Mutating a nanobody against the putative protease YdeA

The starting design was a nanobody (VHH) that sat against the putative protease YdeA from Clostridium, with its CDR3 running alongside a target strand. Nothing here was measured: the structures and the effects on binding were all computed.

Target sequence: MKKEILVFIFDGYADWESAYICSELNGAETDYIVKTISIDKEPKVSMGGFRIIPDYSVIDHPKNFEMLLLIGGYAWSEQKNNAIKPVVEHAVQNHIHSSSNL

Starting nanobody: DVQLVESGGGLVQAGGSLRLSCAASGFTFSFAAMYWGRQAPGKGREWVSGIVEIFGITAYASSVKGRFTISRDNAKNTLYLQMNNLKPEDTALYYCVKGKDLPGFPSVVVIGPFYWGQGTQVTVSS

Numbering is sequential along each chain, not by an antibody scheme. In CDR3, Val109 and Ile111 made backbone hydrogen bonds with target Leu70 and Leu68, while Leu102, Phe105 and Val108 gathered around target Ile21. In CDR2, Ile54, Phe55 and Ile57 covered a patch including target Trp76, Lys85 and Val88. The binder's Tyr35, Trp47, Phe114 and Trp116 lay against the helical surface around target Val92 and Ile96.

1. Once Ile57Lys + Ile111Gly was introduced, the predicted interaction weakened, so the starting design remained the baseline. Ile57 had rested on target Lys85, and Ile111 on target Leu68, Ala91 and Val92. The mutant could not be placed reliably. Losing a hydrophobic side chain and bringing two lysines together were both plausible causes.

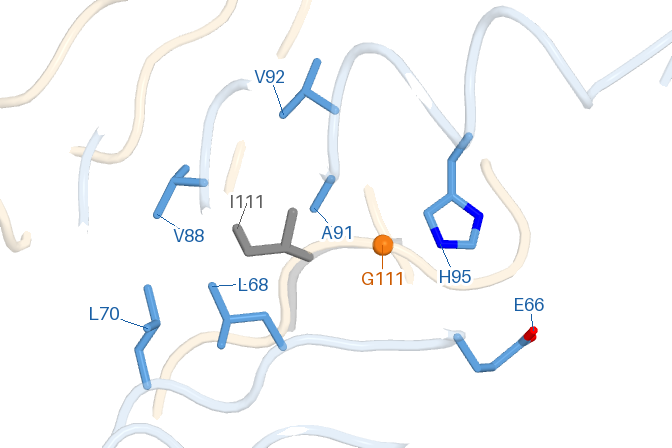
Ile111Gly near target Leu68, Ala91 and Val92, with the old side chain in gray, the new residue in orange and target residues in blue. Only one of the repeated predictions is pictured each time, with dashes for its possible hydrogen bonds; the text counts only contacts that most of the models share.

2. When Ile54Lys was applied, binding was predicted to strengthen, and this mutant became the baseline. The isoleucine had leaned on target Trp76, whereas the lysine only grazed target Trp76 and Glu17. Attraction to the glutamate may have helped, but such light contacts did not really explain the gain.

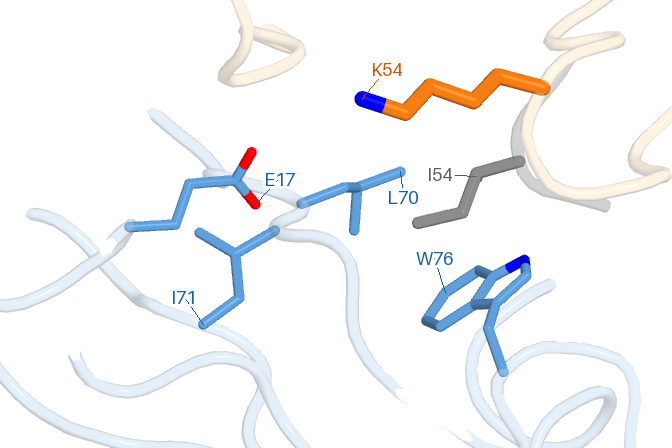
Ile54Lys with target Glu17, Leu70, Ile71 and Trp76.

3. As I read the prediction, Val108Lys + Val110Glu was a loss for binding, and it was dropped. Val108 had touched target Glu17, Ile21 and Ile71, and Val110 target Met67 and Leu69. No trustworthy pose emerged for the mutant. I suspect that burying charges against this mostly nonpolar surface cost too much.

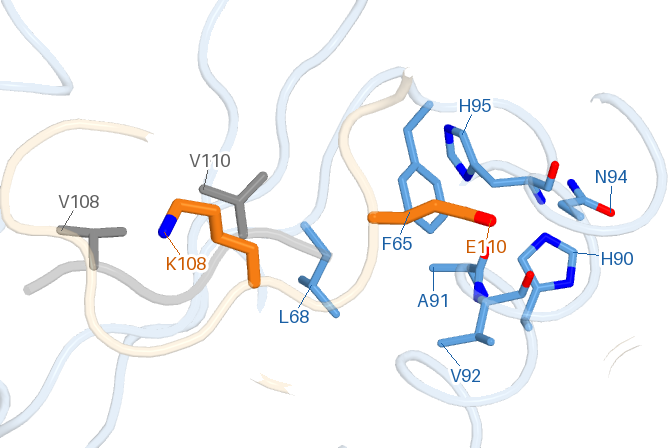
Val108Lys + Val110Glu superimposed on the baseline pose, with target residues including Leu68, Val92 and His95.

4. Tyr35Phe + Phe105Leu probably improved binding, by a large computed margin, and both mutations were kept. In CDR1, position 35 shed its hydroxyl and stayed on target Val92. Leu105 kept the phenylalanine's contacts with target Tyr20 and Ile21 and added Glu17. Framework Glu46 and Trp47 also picked up target His97. A less polar ring may have suited the valine, and leucine may have fitted the helix better, but neither was tested alone.

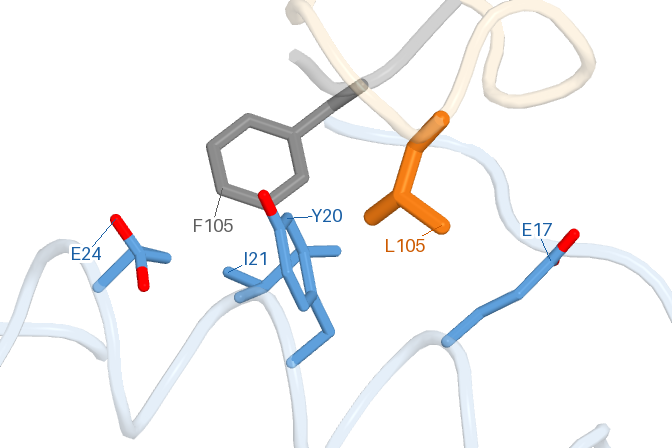
Phe105Leu with target Glu17, Tyr20, Ile21 and Glu24.

5. The Ile57Leu + Leu105Val mutant was predicted to engage the target less strongly than the baseline did, and was set aside. Leu57 left target Lys85 and only brushed Leu70 and Asn82. Val105 held target Ile21 but lost Glu17 and Tyr20, presumably for lack of reach. A new salt bridge from binder Lys54 to target Glu17 apparently did not compensate.

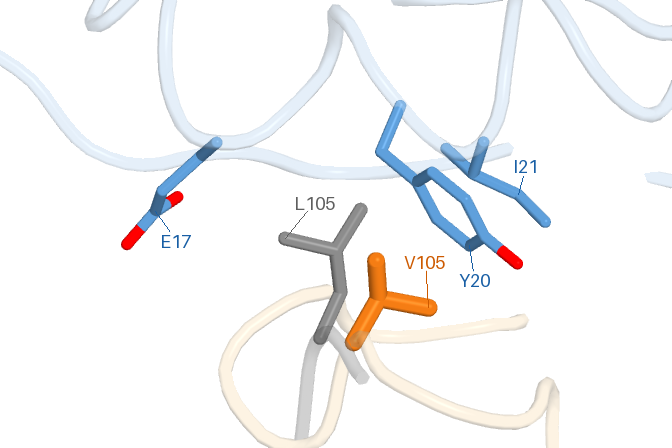
Leu105Val with target Glu17, Tyr20 and Ile21.

6. The predicted consequence of Val97Met was stronger binding, and it joined the baseline. Valine, at the base of CDR3, had made no consistent target contact. The longer methionine reached target Ile96, a hydrophobic pairing that plausibly explained the gain. Binder Trp47 gained a hydrogen bond to target Gln93, although it and Glu46 let go of target His97, and binder Phe114 came off Ile96.

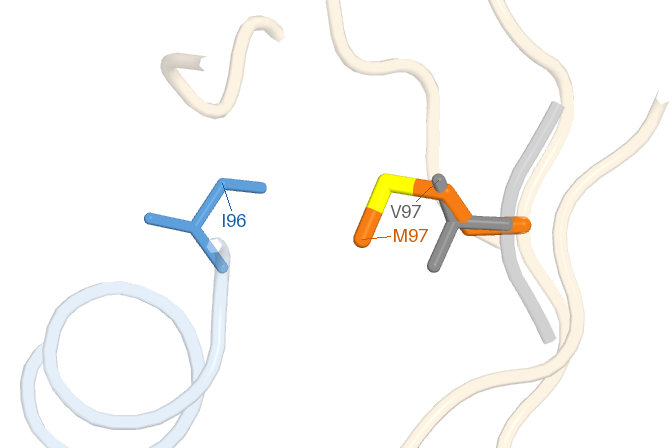
Val97Met with target Ile96.

7. Once Glu53Asp + Ser107Arg was introduced, the modelled interaction strengthened, and both were carried forward. The mutated residues offered little explanation: position 53 lost its faint contact with target Trp76, and Arg107 traded serine's hydrogen bond to target Glu17 for glancing contacts with Glu17 and Leu70. The benefit may have come from CDR2 resettling. Binder Lys54 and Phe55 left Trp76, the lysine meeting target Ile71 and the phenylalanine gaining target Glu78 and a backbone hydrogen bond to Asn82.

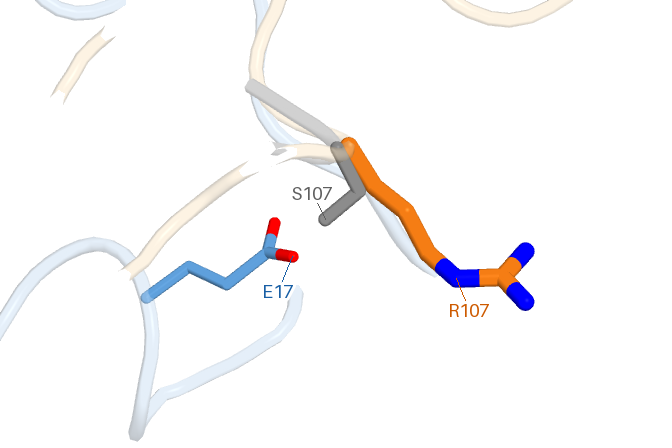
Ser107Arg with target Glu17.

8. When Gly56Leu + Val109Phe was applied, the hold on the target was expected to weaken, so the baseline stood. Both positions kept their backbone hydrogen bonds, while Leu56 added target Ser77 and Phe109 added target Trp76. However, binder Lys54 and Phe55 returned to Trp76, giving up target Ile71, Glu78 and Asn81 between them. The extra bulk may have displaced a better CDR2 arrangement.

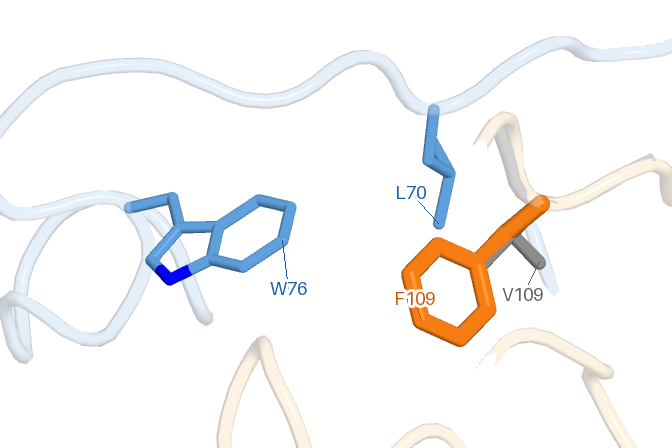
Val109Phe with target Leu70 and Trp76.

9. The way I saw it, Lys54Phe + Ala59His was a large predicted loss for binding, and neither mutation was kept. Position 54 exchanged target Leu70 and Ile71 for Gly72, and position 59, also in CDR2, moved from target Glu89 to Lys85. Binder Phe55 lost target Phe10, Glu78 and Asn81 while regaining Trp76. One or both new rings may have fitted poorly in this loop.

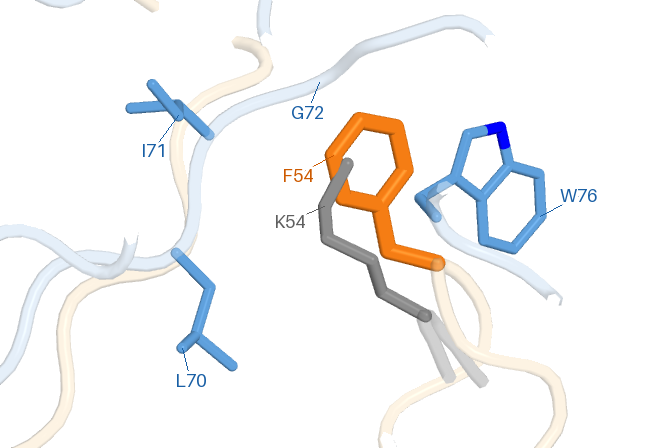
Lys54Phe with target Leu70, Ile71, Gly72 and Trp76.

10. Val108Glu probably impaired binding, with a large computed drop, and was discarded. Valine had sat against target Glu17 and Ile71, but glutamate managed only a light touch on target Leu70. This single mutation pinned the loss on position 108, where a carboxylate likely faced repulsion from Glu17 and made a poor partner for Ile71.

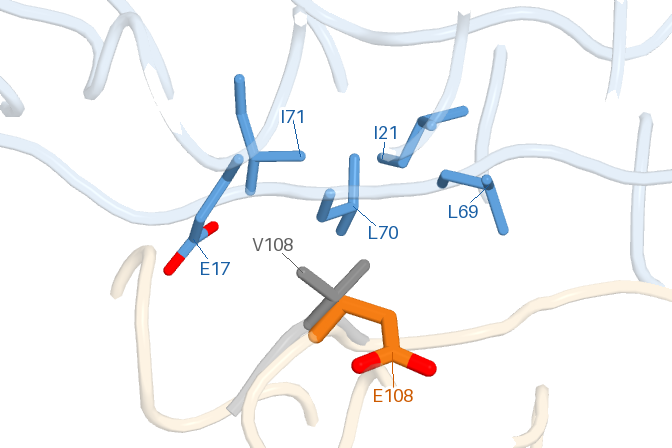
Val108Glu with target Glu17, Ile21, Leu70 and Ile71.

11. The Ile57Phe + Leu105Phe mutant engaged the target less strongly than the baseline in the prediction, and was not retained. Phe57 kept target Asn82 and Lys85 and added Val88, but its neighbour Phe55 lost target Glu78 and the hydrogen bond to Asn82. Phe105 held target Glu17 and Tyr20 without leucine's contacts to Trp16 and Ile21. That was consistent with leucine fitting this helix better, though position 57 could also have been responsible.

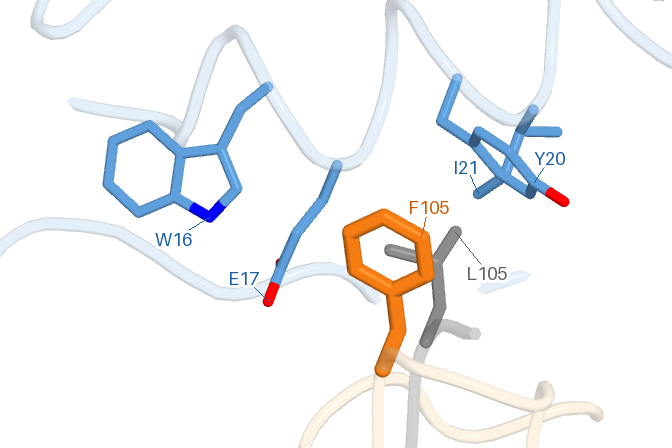
Leu105Phe with target Trp16, Glu17, Tyr20 and Ile21.

12. The computed consequence of Leu102Ile was roughly preserved binding, and the baseline kept leucine. Isoleucine stayed on target Leu69 but lost Ile21, while binder Pro103 gained a backbone hydrogen bond to target Tyr20. With such similar side chains, these small changes may have cancelled out.

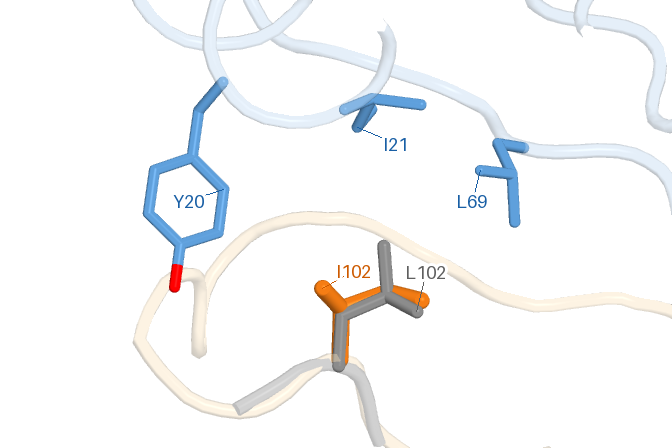
Leu102Ile with target Tyr20, Ile21 and Leu69.

13. Once Ile111Trp was introduced, the predicted interaction weakened sharply, and isoleucine stayed. Ile111 had nestled among target Leu68, Leu70, Val88 and Ala91 while pairing with the Leu68 backbone. The mutant gave no dependable pose, so I could only infer that the indole was too big for this pocket between strand and helix.

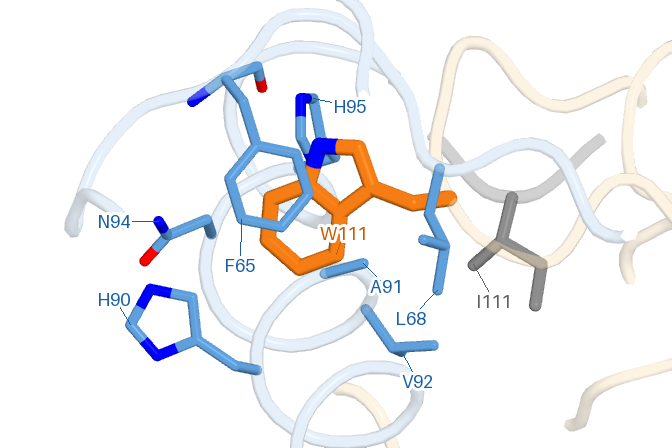
Ile111Trp superimposed on the baseline pose, with target Leu68, Ala91, Val92 and His95.

14. When Lys54Gly + Ile111Leu was applied, binding was expected to weaken greatly, leaving the baseline unchanged. Gly54 lost target Leu70 and Ile71 and merely skimmed Trp76, and binder Phe55 and Gly56 lost their backbone hydrogen bonds to target Asn82. Leu111 kept the strand pairing and most of the pocket, missing only target Ala91. The contacts pointed more toward a loosened CDR2, but did not clear the leucine.

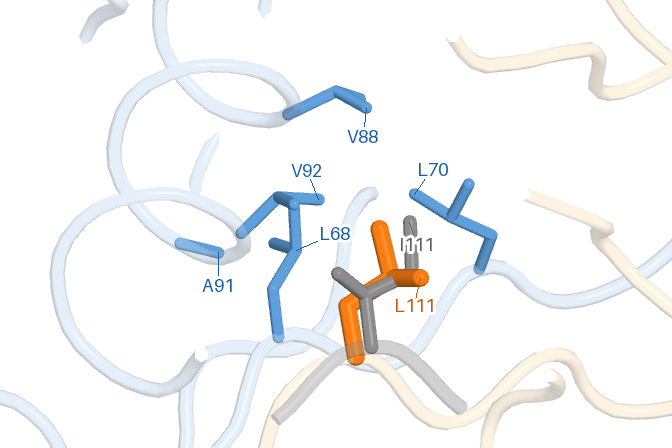
Ile111Leu with target Leu68, Leu70, Val88 and Ala91.

15. To my eye, Leu102Glu + Leu105Lys was a heavy loss for predicted binding, and it went no further. Glu102 kept target Ile21 but lost Leu69. Lys105 kept target Tyr20 and Ile21, lost Trp16 and Glu17, and formed a salt bridge with target Glu24. Binder Lys54 also paired with Glu17. These ion pairs seemingly could not repay the lost hydrophobic packing and the cost of stripping water from charged groups.

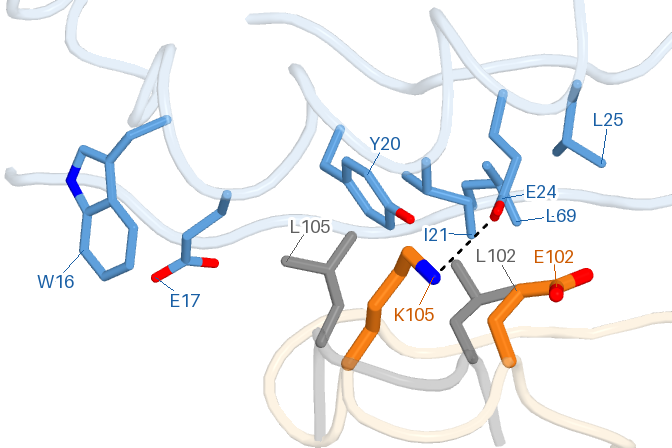
Leu102Glu + Leu105Lys with target Trp16, Glu17, Tyr20, Ile21, Glu24 and Leu69.

16. Leu105Gly + Gly112Ser probably impaired binding, severely so in the prediction, and was rejected. Gly105 retained no stable contact where leucine had covered target Trp16, Glu17, Tyr20 and Ile21. Ser112 settled on target His95, which glycine had only brushed, but the binder shifted and CDR2 lost its hydrogen bonds to target Asn82. Removing the leucine anchor was a plausible cause, though serine might also have strained CDR3.

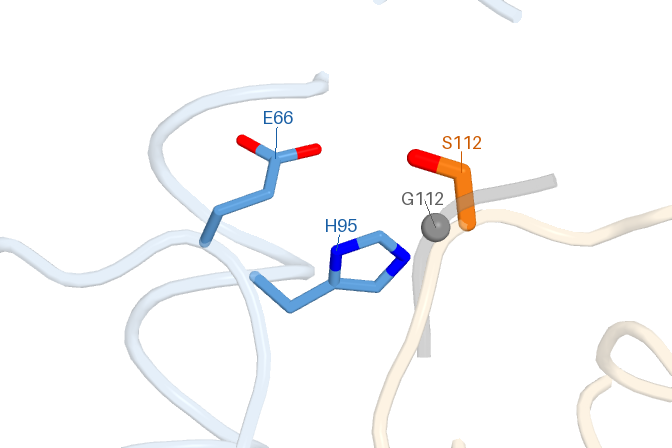
Gly112Ser with target Glu66 and His95, the baseline binder superimposed on the mutant's pose.

The best design overall was mutant 7, carrying Tyr35Phe + Glu53Asp + Ile54Lys + Val97Met + Phe105Leu + Ser107Arg. It was predicted to bind far better than the starting design, with a confidently modelled interface.

Final nanobody: DVQLVESGGGLVQAGGSLRLSCAASGFTFSFAAMFWGRQAPGKGREWVSGIVDKFGITAYASSVKGRFTISRDNAKNTLYLQMNNLKPEDTALYYCMKGKDLPGLPRVVVIGPFYWGQGTQVTVSS

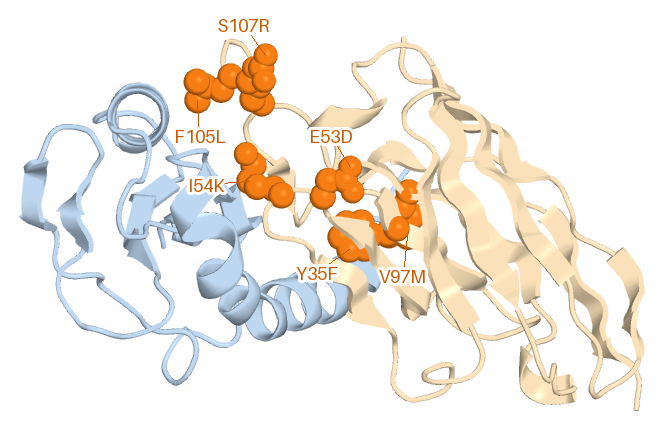
The whole final complex, with the target in pale blue, the binder in pale orange and the side chains that differ from the start as orange spheres.

So what did this target want from a binder? The predictions favored a CDR3 that paired with the target strand, through the backbones of Val109 and Ile111 to target Leu70 and Leu68, surrounded by modest aliphatic side chains. That meant valine at binder positions 108 and 110, isoleucine at 111 for the pocket by target Val88 and Ala91, leucine or isoleucine at 102, and leucine at 105 against the target helix from Trp16 to Ile21.

In CDR2 they favored Lys54 beside target Leu70 and Ile71, an aromatic Phe55 reaching target Phe8, Phe10 and Glu78, and Ile57 on target Lys85, with the Phe55 and Gly56 backbones bonded to target Asn82. Binder Phe35, Trp47, Met97, Phe114 and Trp116 gave hydrophobic cover around target Val92 and Ile96. Only Lys54 and Met97 showed predicted gains on their own, since the other retained mutations arrived in pairs.

The predictions argued against glutamate at binder position 108 and tryptophan at 111. On the less direct evidence of paired mutations, they also disfavored other charges on the hydrophobic face of CDR3, glycine in place of packing side chains, and extra bulk in CDR2. A new contact or salt bridge was no guarantee of better predicted binding when existing packing was lost along with it.